The surface our binder covers is mostly helical and strongly acidic: aspartates and glutamates ring a few greasy and aromatic side chains, and a loop at one edge offers exposed backbone. It belongs to Imm6 from Selenomonas, an immunity protein, the kind bacteria use to protect themselves against toxins. The binder is a 74-residue minibinder.

The target, Imm6: MILYENNIDFRLLDKVTGGFLTALVIHAMDNFAEDEENEKEFGEEDYKVLCDYDYTAKNLSPEVLEHCTAILEDFRSNLSGDQKDRIKELEEDEQVSWGFDLYNTLVRGAFCIDEDYEPVVKAMTAVNAMPSIGKDDNGAIRIFFK

The starting binder, our first parent sequence: SRREIFRRARRVVRKARALYDDSHDAYARGLVRYISKLVERMEADDDDDDDEYYERMVRYLSRMFRRFVRRFRR

Backbone model:
Amino acid sequence: MILYENNIDFRLLDKVTGGFLTALVIHAMDNFAEDEENEKEFGEEDYKVLCDYDYTAKNLSPEVLEHCTAILEDFRSNLSGDQKDRIKELEEDEQVSWGFDLYNTLVRGAFCIDEDYEPVVKAMTAVNAMPSIGKDDNGAIRIFFK
Amino acid sequence: SRREIFRRARRVVRKARALYDDSHDAYARGLVRYISKLVERMEADDDDDDDEYYERMVRYLSRMFRRFVRRFRR
């Protein structure tokens, strides 16, 4: 969605979406820390940027923004009214935590949400996402898939 | 040992609660809730997995917590 390109702080989004994107950033940072090839491509100044990496949409590549938007829209389109209501009734911190669980379920394949949502996940288009830290055409550090 | 791994995991949860349990930031409180659930699930499934799995989980929790602290202390 266009809303994701405009330096939007994840904390200004709905709390489930914000939690999902926060978990994506954490996952990308873990993959970056485990990748031995990064020592050749990333110098000291790049590591300073990564230490200050914040929760903003500008740090996601356009492809990641589009994929995350599509994933979340696909998930929401398969929810019943009752399932939507249950999520909205959660407290804000519960919604953030639920967003983390949703990310791990949909992207990392570790089913972490209520079993009642299993038919929803099975109805979705297959998710193929592995976030990684990289540089765009201008040398800016961003999160990409693959 | 598995007991040491779980002790380290509980220490991460205790540190997170000490810093963020009554934070006004929903994301800080959400992290506390999430890592508490992960540790509870890990301990509940103790008899099904090997020590290598639990070690990876504790390293993940520790890295996630450190990154979170860096972002929210600034």
């Amino acid at each position: 969605m266009i809303l994701y390109e405009n330096n939007i702080d994840f904390r200004l989004l709905d709390k489930v979406t914000g939690g999902f994107l926060t978990a994506l950033v954490i996952h990308a940072m873990d993959n970056f820390a485990e990748d031995e090839e990064n020592e050749k491509e990333f110098g000291e100044e790049d590591y300073k940027v990564l230490c200050d990496y914040d929760y903003t949409a500008k740090n996601l590549s356009p492809e990641v923004l589009e994929h995350c938007t599509a994933i979340l829209e696909d998930f929401r389109s398969n929810l019943s009214g009752d399932q939507k209501d249950r999520i909205k009734e959660l407290e804000e911190d519960e919604q953030v935590s639920w967003g983390f669980d949703l990310y791990n379920t949909l992207v990392r394949g570790a089913f972490c949400i209520d079993e009642d949502y299993e038919p929803v996940v099975k109805a979705m288009t297959a998710v193929n996402a592995m976030p990684s830290i990289g540089k765009d055409d201008n040398g800016a550090i961003r999160i990409f898939f693959k | 040992s598995r007991r040491e791994i779980f002790r380290r995991a509980r220490r991460v949860v205790r540190k997170a609660r000490a810093l963020y349990d009554d934070s006004h930031d929903a994301y800080a409180r959400g992290l506390v809730r999430y890592i508490s659930k992960l540790v509870e699930r890990m301990e509940a499934d103790d008899d099904d997995d090997d020590d290598e799995y639990y070690e990876r989980m504790v390293r993940y929790l520790s890295r996630m917590f450190r990154r979170f602290v860096r972002r929210f202390r600034r």

Every structure here is a computed model, and every verdict on binding is a prediction drawn from how that modeled interface scores, not a measurement. Each variant is the current parent sequence plus the edits named, and a variant becomes the new parent only if it is predicted to bind better.

In the starting model, two binder helices do the work. On helix 2, the binder's Arg33 and Lys37 pair with acidic target residues, while Tyr34 packs on the target's Phe100 and hydrogen-bonds to Asn104. On helix 3, Arg63 reaches the target's Asp30 and Glu34, and Met64 packs on Ile26.

The first variant carries Leu31Asn/Lys37Arg, both on helix 2. It scores below the parent sequence, which stays. In the parent, Leu31 only grazes the target's Phe100, and Lys37 forms a salt bridge with Asp101. The model of the variant is too uncertain at both positions to read new contacts. Lys37Arg keeps the positive charge, so the polar Asn31 near an aromatic ring may be the weaker fit, but this pair can't settle it.

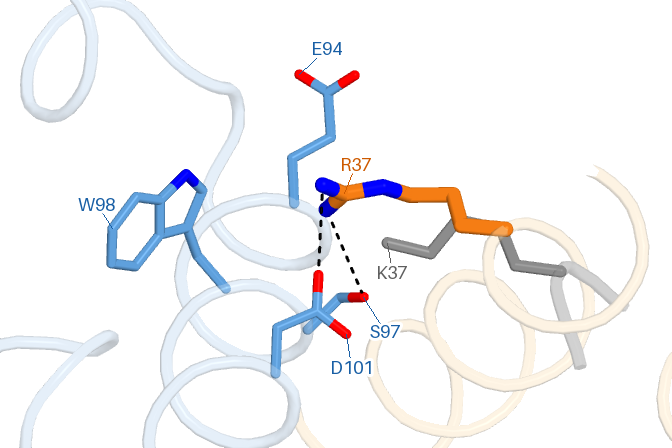
Lys37Arg on the binder, old side chain gray and new one orange, with the target's Glu94, Ser97, Trp98 and Asp101 in blue. In every panel, a dashed line is a polar contact in that particular model; some don't hold up in repeat predictions, and the text doesn't count them.

Next comes Arg33Asn, alone, on helix 2. It is predicted to be harmless: binding comes out about the same, and the parent sequence is kept. Arg33 makes salt bridges with the target's Asp93 and Glu94 and packs on Glu94 and Ser97. Asn33 keeps just a hydrogen bond to Asp93. Losing that much charge pairing at so little cost suggests the interface doesn't lean heavily on this side chain.

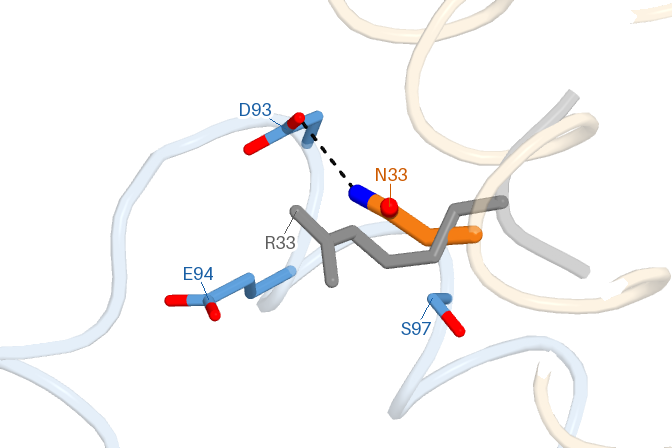
Arg33Asn on the binder, beside the target's Asp93, Glu94 and Ser97.

The third variant returns to position 31 with a single edit, Leu31Asp. It is predicted to diminish binding, so the parent sequence stands. The old leucine had only that light touch on the target's Phe100, and the aspartate's own contacts can't be read with confidence. A likely reason is that a negative charge suits neither an aromatic neighbor nor a surface this acidic.

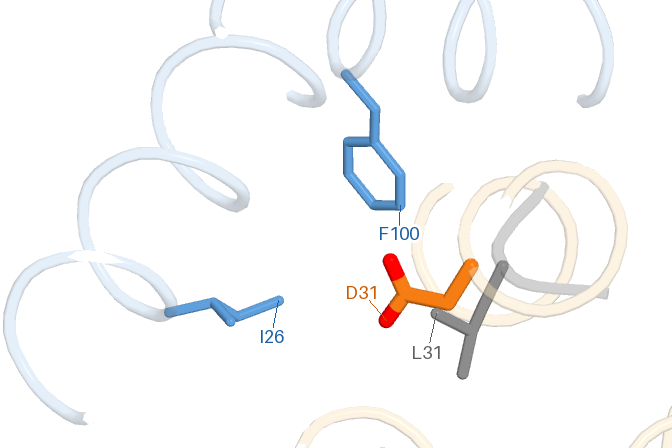
Leu31Asp, laid onto the earlier design's pose, near the target's Ile26 and Phe100.

Now Ala26Leu/Lys37Arg, at the start of helix 2 and further along it. This variant shows a large predicted gain and becomes the parent sequence. Ala26 packs only on the target's Glu92; Leu26 packs on Lys15, Glu92, Asp93 and Val96. Arg37 trades the lysine's salt bridge with Asp101 for one with Glu94. The whole pose shifts too, and the binder's Arg33 picks up Glu91. The larger leucine plausibly helps by covering more surface, though the two edits arrive together and neither can claim the gain.

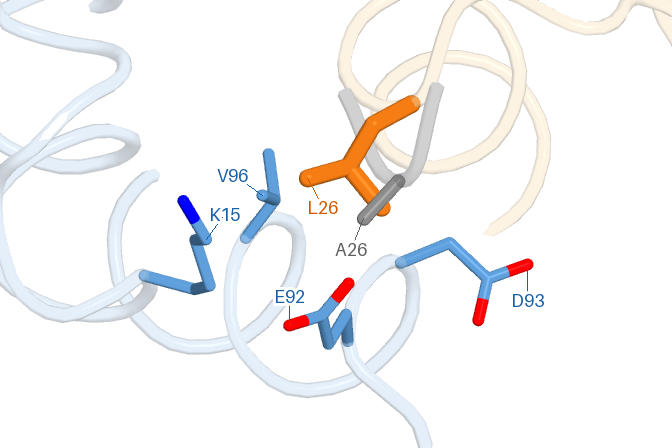
Ala26Leu on the binder, with the target's Lys15, Glu92, Asp93 and Val96.

On that new parent we try Asp25Phe/Arg33Lys, one edit in the loop before helix 2 and one on the helix. The predicted loss is large, and the parent sequence stays. Asp25 grazes the target's Tyr55, and Phe25 finds no steady contact at all. Lys33 still pairs with Asp93 and Glu94 but gives up Glu91. Given how little Arg33Asn mattered earlier, that one lost salt bridge seems a thin explanation, and the contacts leave the size of the drop unexplained.

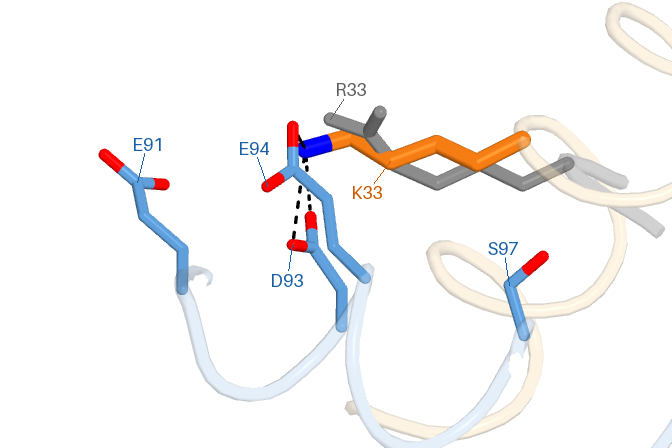
Arg33Lys on the binder, facing the target's Glu91, Asp93, Glu94 and Ser97.

Tyr27Phe/Phe68Gln puts one edit on helix 2 and one on helix 3. It is predicted to destabilize the complex badly, and the parent sequence holds. Tyr27 hydrogen-bonds to the backbone of the target's Phe10 and packs on Gly18, Thr22 and Val96. Phe27 still packs on Gly18 and Val96, and on Arg11, but without a hydroxyl it can't make that hydrogen bond. Gln68 moves from grazing Ile26 to packing on Tyr55. The missing hydroxyl may contribute, but the edits aren't separated.

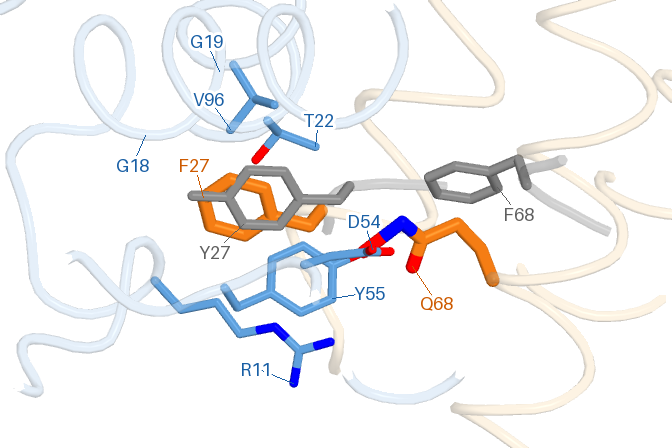
Tyr27Phe and Phe68Gln on the binder, with the target's Arg11, Gly18, Gly19, Thr22, Asp54, Tyr55 and Val96.

Tyr27 is edited again in Tyr27Leu/Gly30Met, both on helix 2. Here too the variant scores far below the parent sequence, which is retained. Leucine has neither the ring nor the hydroxyl of Tyr27. Gly30 lies lightly against the target's Asp93, Val96, Ser97 and Phe100, and methionine is much bulkier. Either change could hurt, and with no reliable pose at either position, we can't say which does.

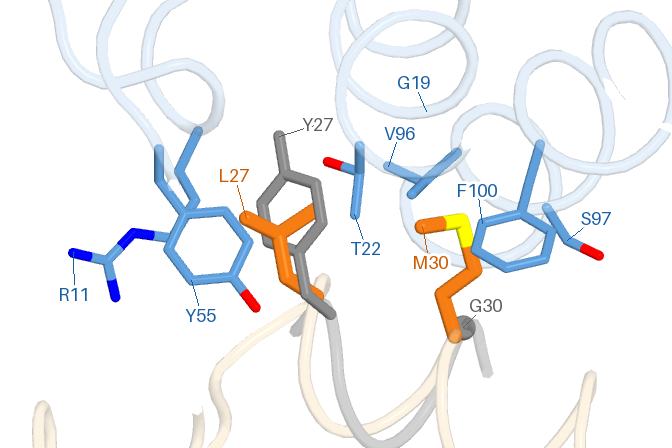
Tyr27Leu and Gly30Met on the binder, near the target's Arg11, Gly19, Thr22, Tyr55, Val96, Ser97 and Phe100.

Consider Asp25Glu/Arg29Glu, in the loop and on helix 2. Predicted binding falls sharply, and the parent sequence remains. Asp25Glu preserves the charge; Arg29Glu reverses it. In the parent, Arg29 packs on the target's Asp93 and forms a salt bridge with it. A glutamate there would set like charges near each other, which probably accounts for some of the loss, though the new pose is not dependable.

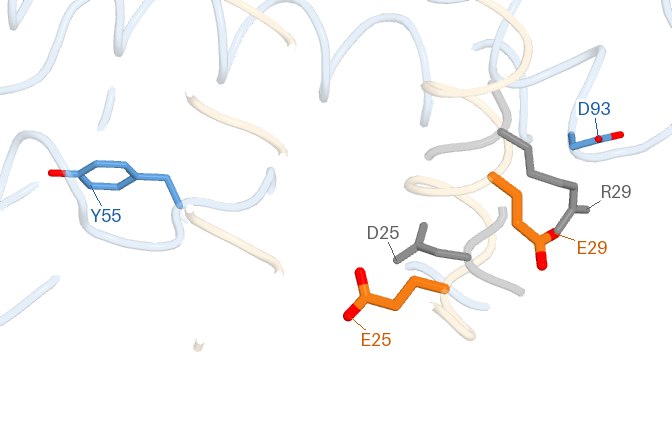
Arg29Glu and Asp25Glu on the binder, with the target's Tyr55 and Asp93.

Gly30Ser/Tyr53Ile joins a small helix 2 edit to one at the start of helix 3. The outcome is a large predicted loss, so the parent sequence carries on. Tyr53 hydrogen-bonds to the backbone of the target's Gly109, something an isoleucine side chain cannot do. Serine is only slightly larger than the glycine it replaces. The lost hydrogen bond is a reasonable suspect, but neither new side chain is placed confidently.

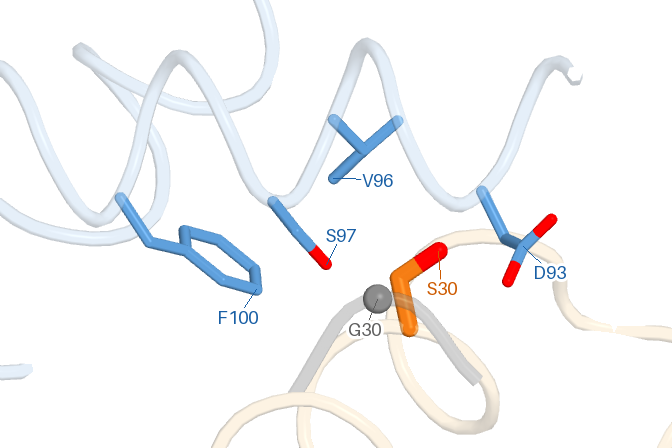
Gly30Ser on the binder, against the target's Asp93, Val96, Ser97 and Phe100.

Tyr34Phe/Tyr60Phe removes one hydroxyl from helix 2 and one from helix 3. The variant is predicted to be very harmful, and the parent sequence is unchanged. Both tyrosines hydrogen-bond to the target's Asn104. Tyr34 also packs on Ser97, Phe100 and Asp101, and Tyr60 on Arg108. Phenylalanine keeps the ring but can make neither side-chain hydrogen bond, which fits the loss without dividing it between the two.

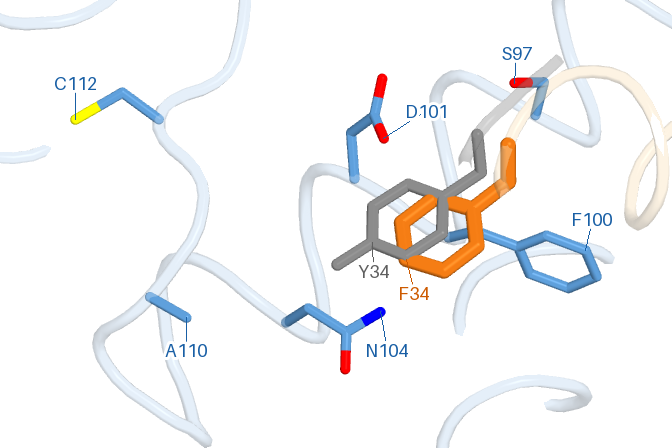
Tyr34Phe on the binder, with the target's Ser97, Phe100, Asp101, Asn104, Ala110 and Cys112.

Leu26Trp/Arg37Tyr revisits both positions that changed in the current parent sequence. Binding is predicted to drop a long way, and the parent is kept. Leu26 sits against the target's Lys15, Glu92, Asp93 and Val96, and tryptophan may simply be too big for that spot. Tyr37 drops the positive charge that pairs with Glu94. No trustworthy pose tells us which matters more.

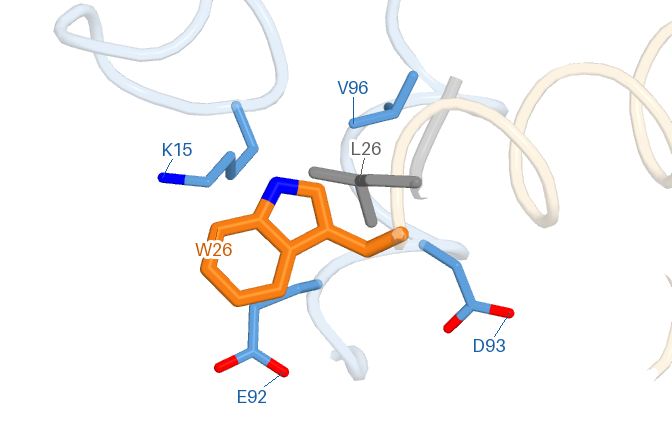
Leu26Trp on the binder, beside the target's Lys15, Glu92, Asp93 and Val96.

With Arg33His/Arg41Leu, two helix 2 arginines go at once. The score barely moves, and the parent sequence stays in place. Arg33 gives up salt bridges with the target's Glu91, Asp93 and Glu94; His33 instead packs on Glu94 and Ser97 and hydrogen-bonds to Ser97. At position 41, packing on Phe111 becomes packing on Ile113. The replacement contacts may roughly balance the lost ones.

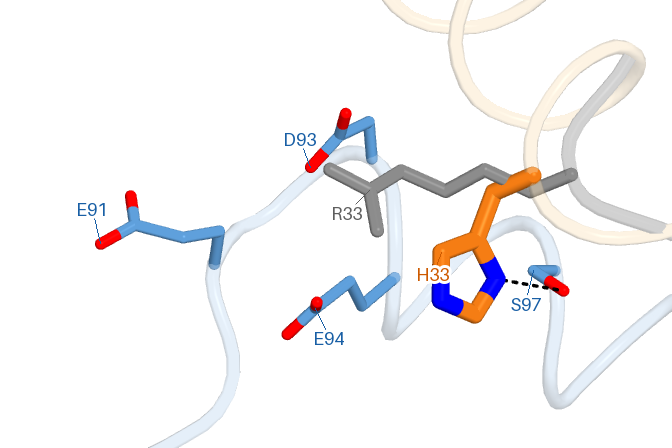
Arg33His on the binder, facing the target's Glu91, Asp93, Glu94 and Ser97.

Leu38Glu/Arg67Lys spans helices 2 and 3. Its predicted loss is large, and the parent sequence survives. Leu38 grazes the target's Ala110, whereas Glu38 packs on Cys112 and lies close to Asp101, a clash of like charges that likely costs something. Lys67 goes on packing on Met29, much as Arg67 did, so the contacts point toward position 38 without proving it.

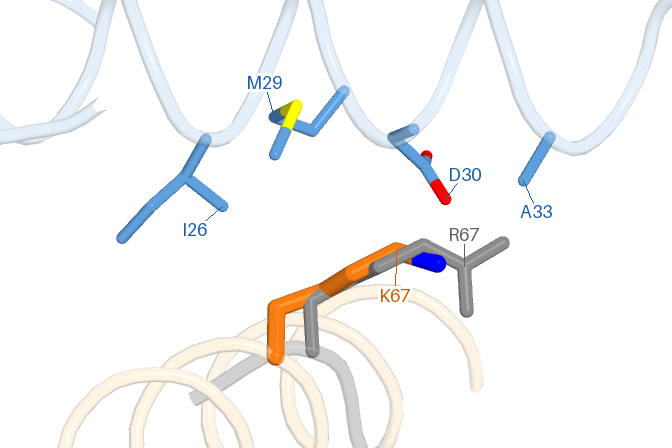
Arg67Lys on the binder, near the target's Ile26, Met29, Asp30 and Ala33.

Gly30His/Arg37Tyr stays on helix 2. It is predicted to weaken the complex greatly, leaving the parent sequence as it was. Histidine is far bulkier than the glycine that rests against the target's Val96 and Phe100, and Tyr37 can't replace the salt bridge to Glu94. Both are plausible costs, but the modeled pose is too unsure to weigh them.

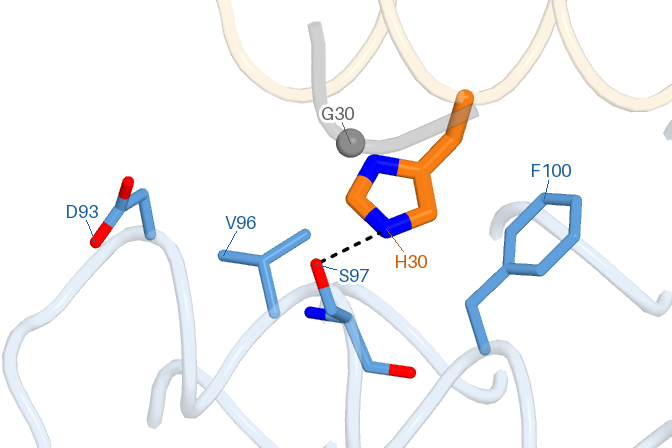
Gly30His on the binder, with the target's Asp93, Val96, Ser97 and Phe100.

Arg56Glu/Met57Arg changes two neighbors on helix 3. The variant is predicted to boost binding, a plain gain, and becomes the parent sequence. Position 56 has no steady contact before or after. Met57 packs on the target's Ala110; Arg57 instead hydrogen-bonds to the backbone of Arg108 and Gly109. Elsewhere, the binder's Arg70 gains a salt bridge with Asp52. Arg57's new hydrogen bonds are the likeliest contributor, though the edits aren't tested apart.

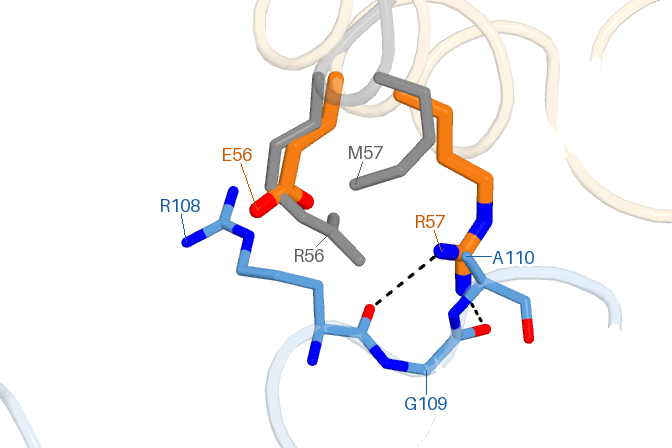
Met57Arg and Arg56Glu on the binder, with the target's Arg108, Gly109 and Ala110.

Tyr34Phe now appears alone. Predicted binding falls steeply, and the parent sequence is kept. Phe34 retains its backbone hydrogen bond to the target's Ser97 and its packing on Phe100 and Asp101. It loses the side-chain hydrogen bond to Asn104, along with packing on Ser97, Asn104 and Ile113. With nothing else edited, the loss traces to this one hydroxyl, probably through the contacts that go with it.

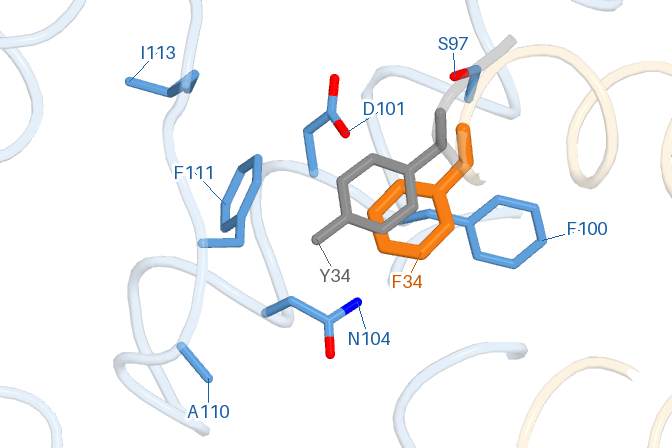
Tyr34Phe on the binder, with the target's Ser97, Phe100, Asp101, Asn104, Ala110, Phe111 and Ile113.

Arg67Tyr is a single edit on helix 3. It is predicted to stabilize the complex, a plain improvement, and the variant becomes the parent sequence. Arg67 packs on the target's Ile26 and pairs with Asp30. Tyr67 surrenders that salt bridge and packs on both Ile26 and Met29, while the binder's Met64 and Phe68 now pack on Phe100. An aromatic side chain seems to suit this greasy patch better than a charge.

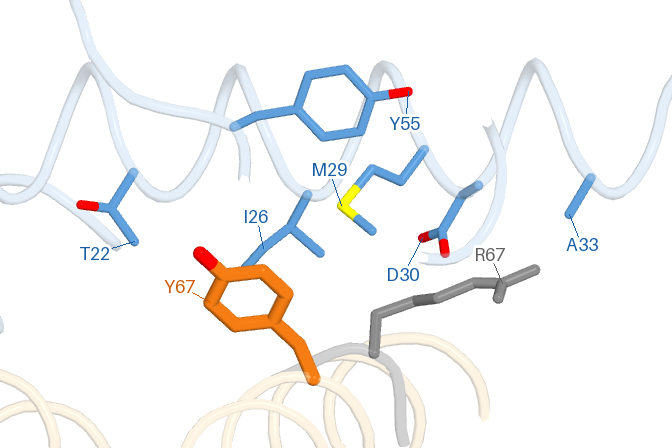
Arg67Tyr on the binder, among the target's Thr22, Ile26, Met29, Asp30, Ala33 and Tyr55.

On this parent, Tyr34Phe is tried once more by itself. Again the predicted loss is large, and the parent sequence stays. The backbone hydrogen bond to the target's Ser97 persists, as does packing on Phe100 and Asp101, but the side-chain hydrogen bond to Asn104 goes. The same edit costs heavily in a second context, so the need for that hydroxyl doesn't appear to depend on what sits at position 67.

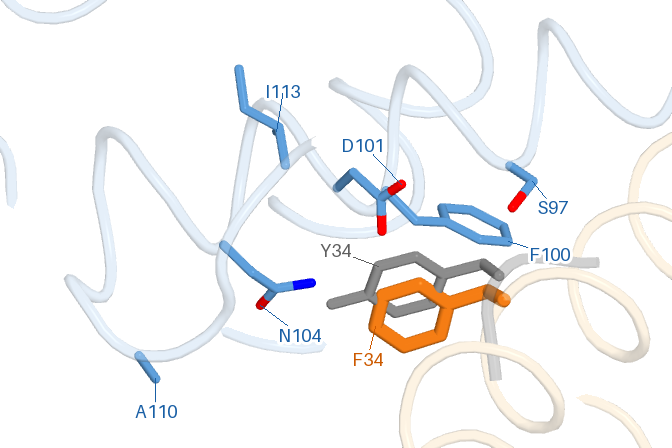
Tyr34Phe on the binder, with the target's Ser97, Phe100, Asp101, Asn104, Ala110 and Ile113.

The best design is therefore the Arg67Tyr variant. It carries Ala26Leu, Lys37Arg, Arg56Glu, Met57Arg and Arg67Tyr, and is predicted to bind far better than the starting binder.

The final binder: SRREIFRRARRVVRKARALYDDSHDLYARGLVRYISRLVERMEADDDDDDDEYYEERVRYLSRMFRYFVRRFRR

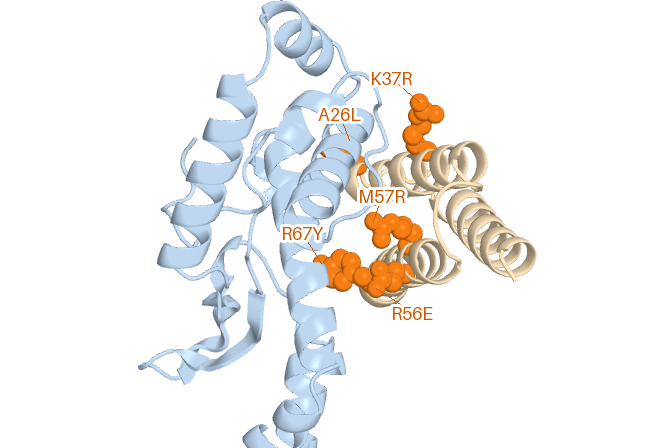
The whole final complex, target pale blue and binder pale orange, with the side chains that differ from the start as orange spheres.

So what does this target want from a binder? Above all, the predictions favor tyrosine at position 34, packed on Phe100 and hydrogen-bonded to Asn104; phenylalanine fails there even as the only edit. They favor an aromatic tyrosine at 67, against Ile26 and Met29, and a nonpolar residue at 31, where aspartate alone does harm.

Other lessons are softer, because the edits came in pairs. Leucine at 26 with arginine at 37 looks good, as does arginine at 57, reaching the loop backbone. Tyrosine at 27, glycine at 30 and arginine at 29 look worth keeping, since every variant that changed them lost heavily. Position 33 is more forgiving: asparagine alone costs nothing noticeable, and histidine is tolerated alongside Arg41Leu.

As for what to avoid, the predictions warn against adding negative charge where the binder faces the target's acidic residues, and against trimming tyrosine hydroxyls that hydrogen-bond to the target.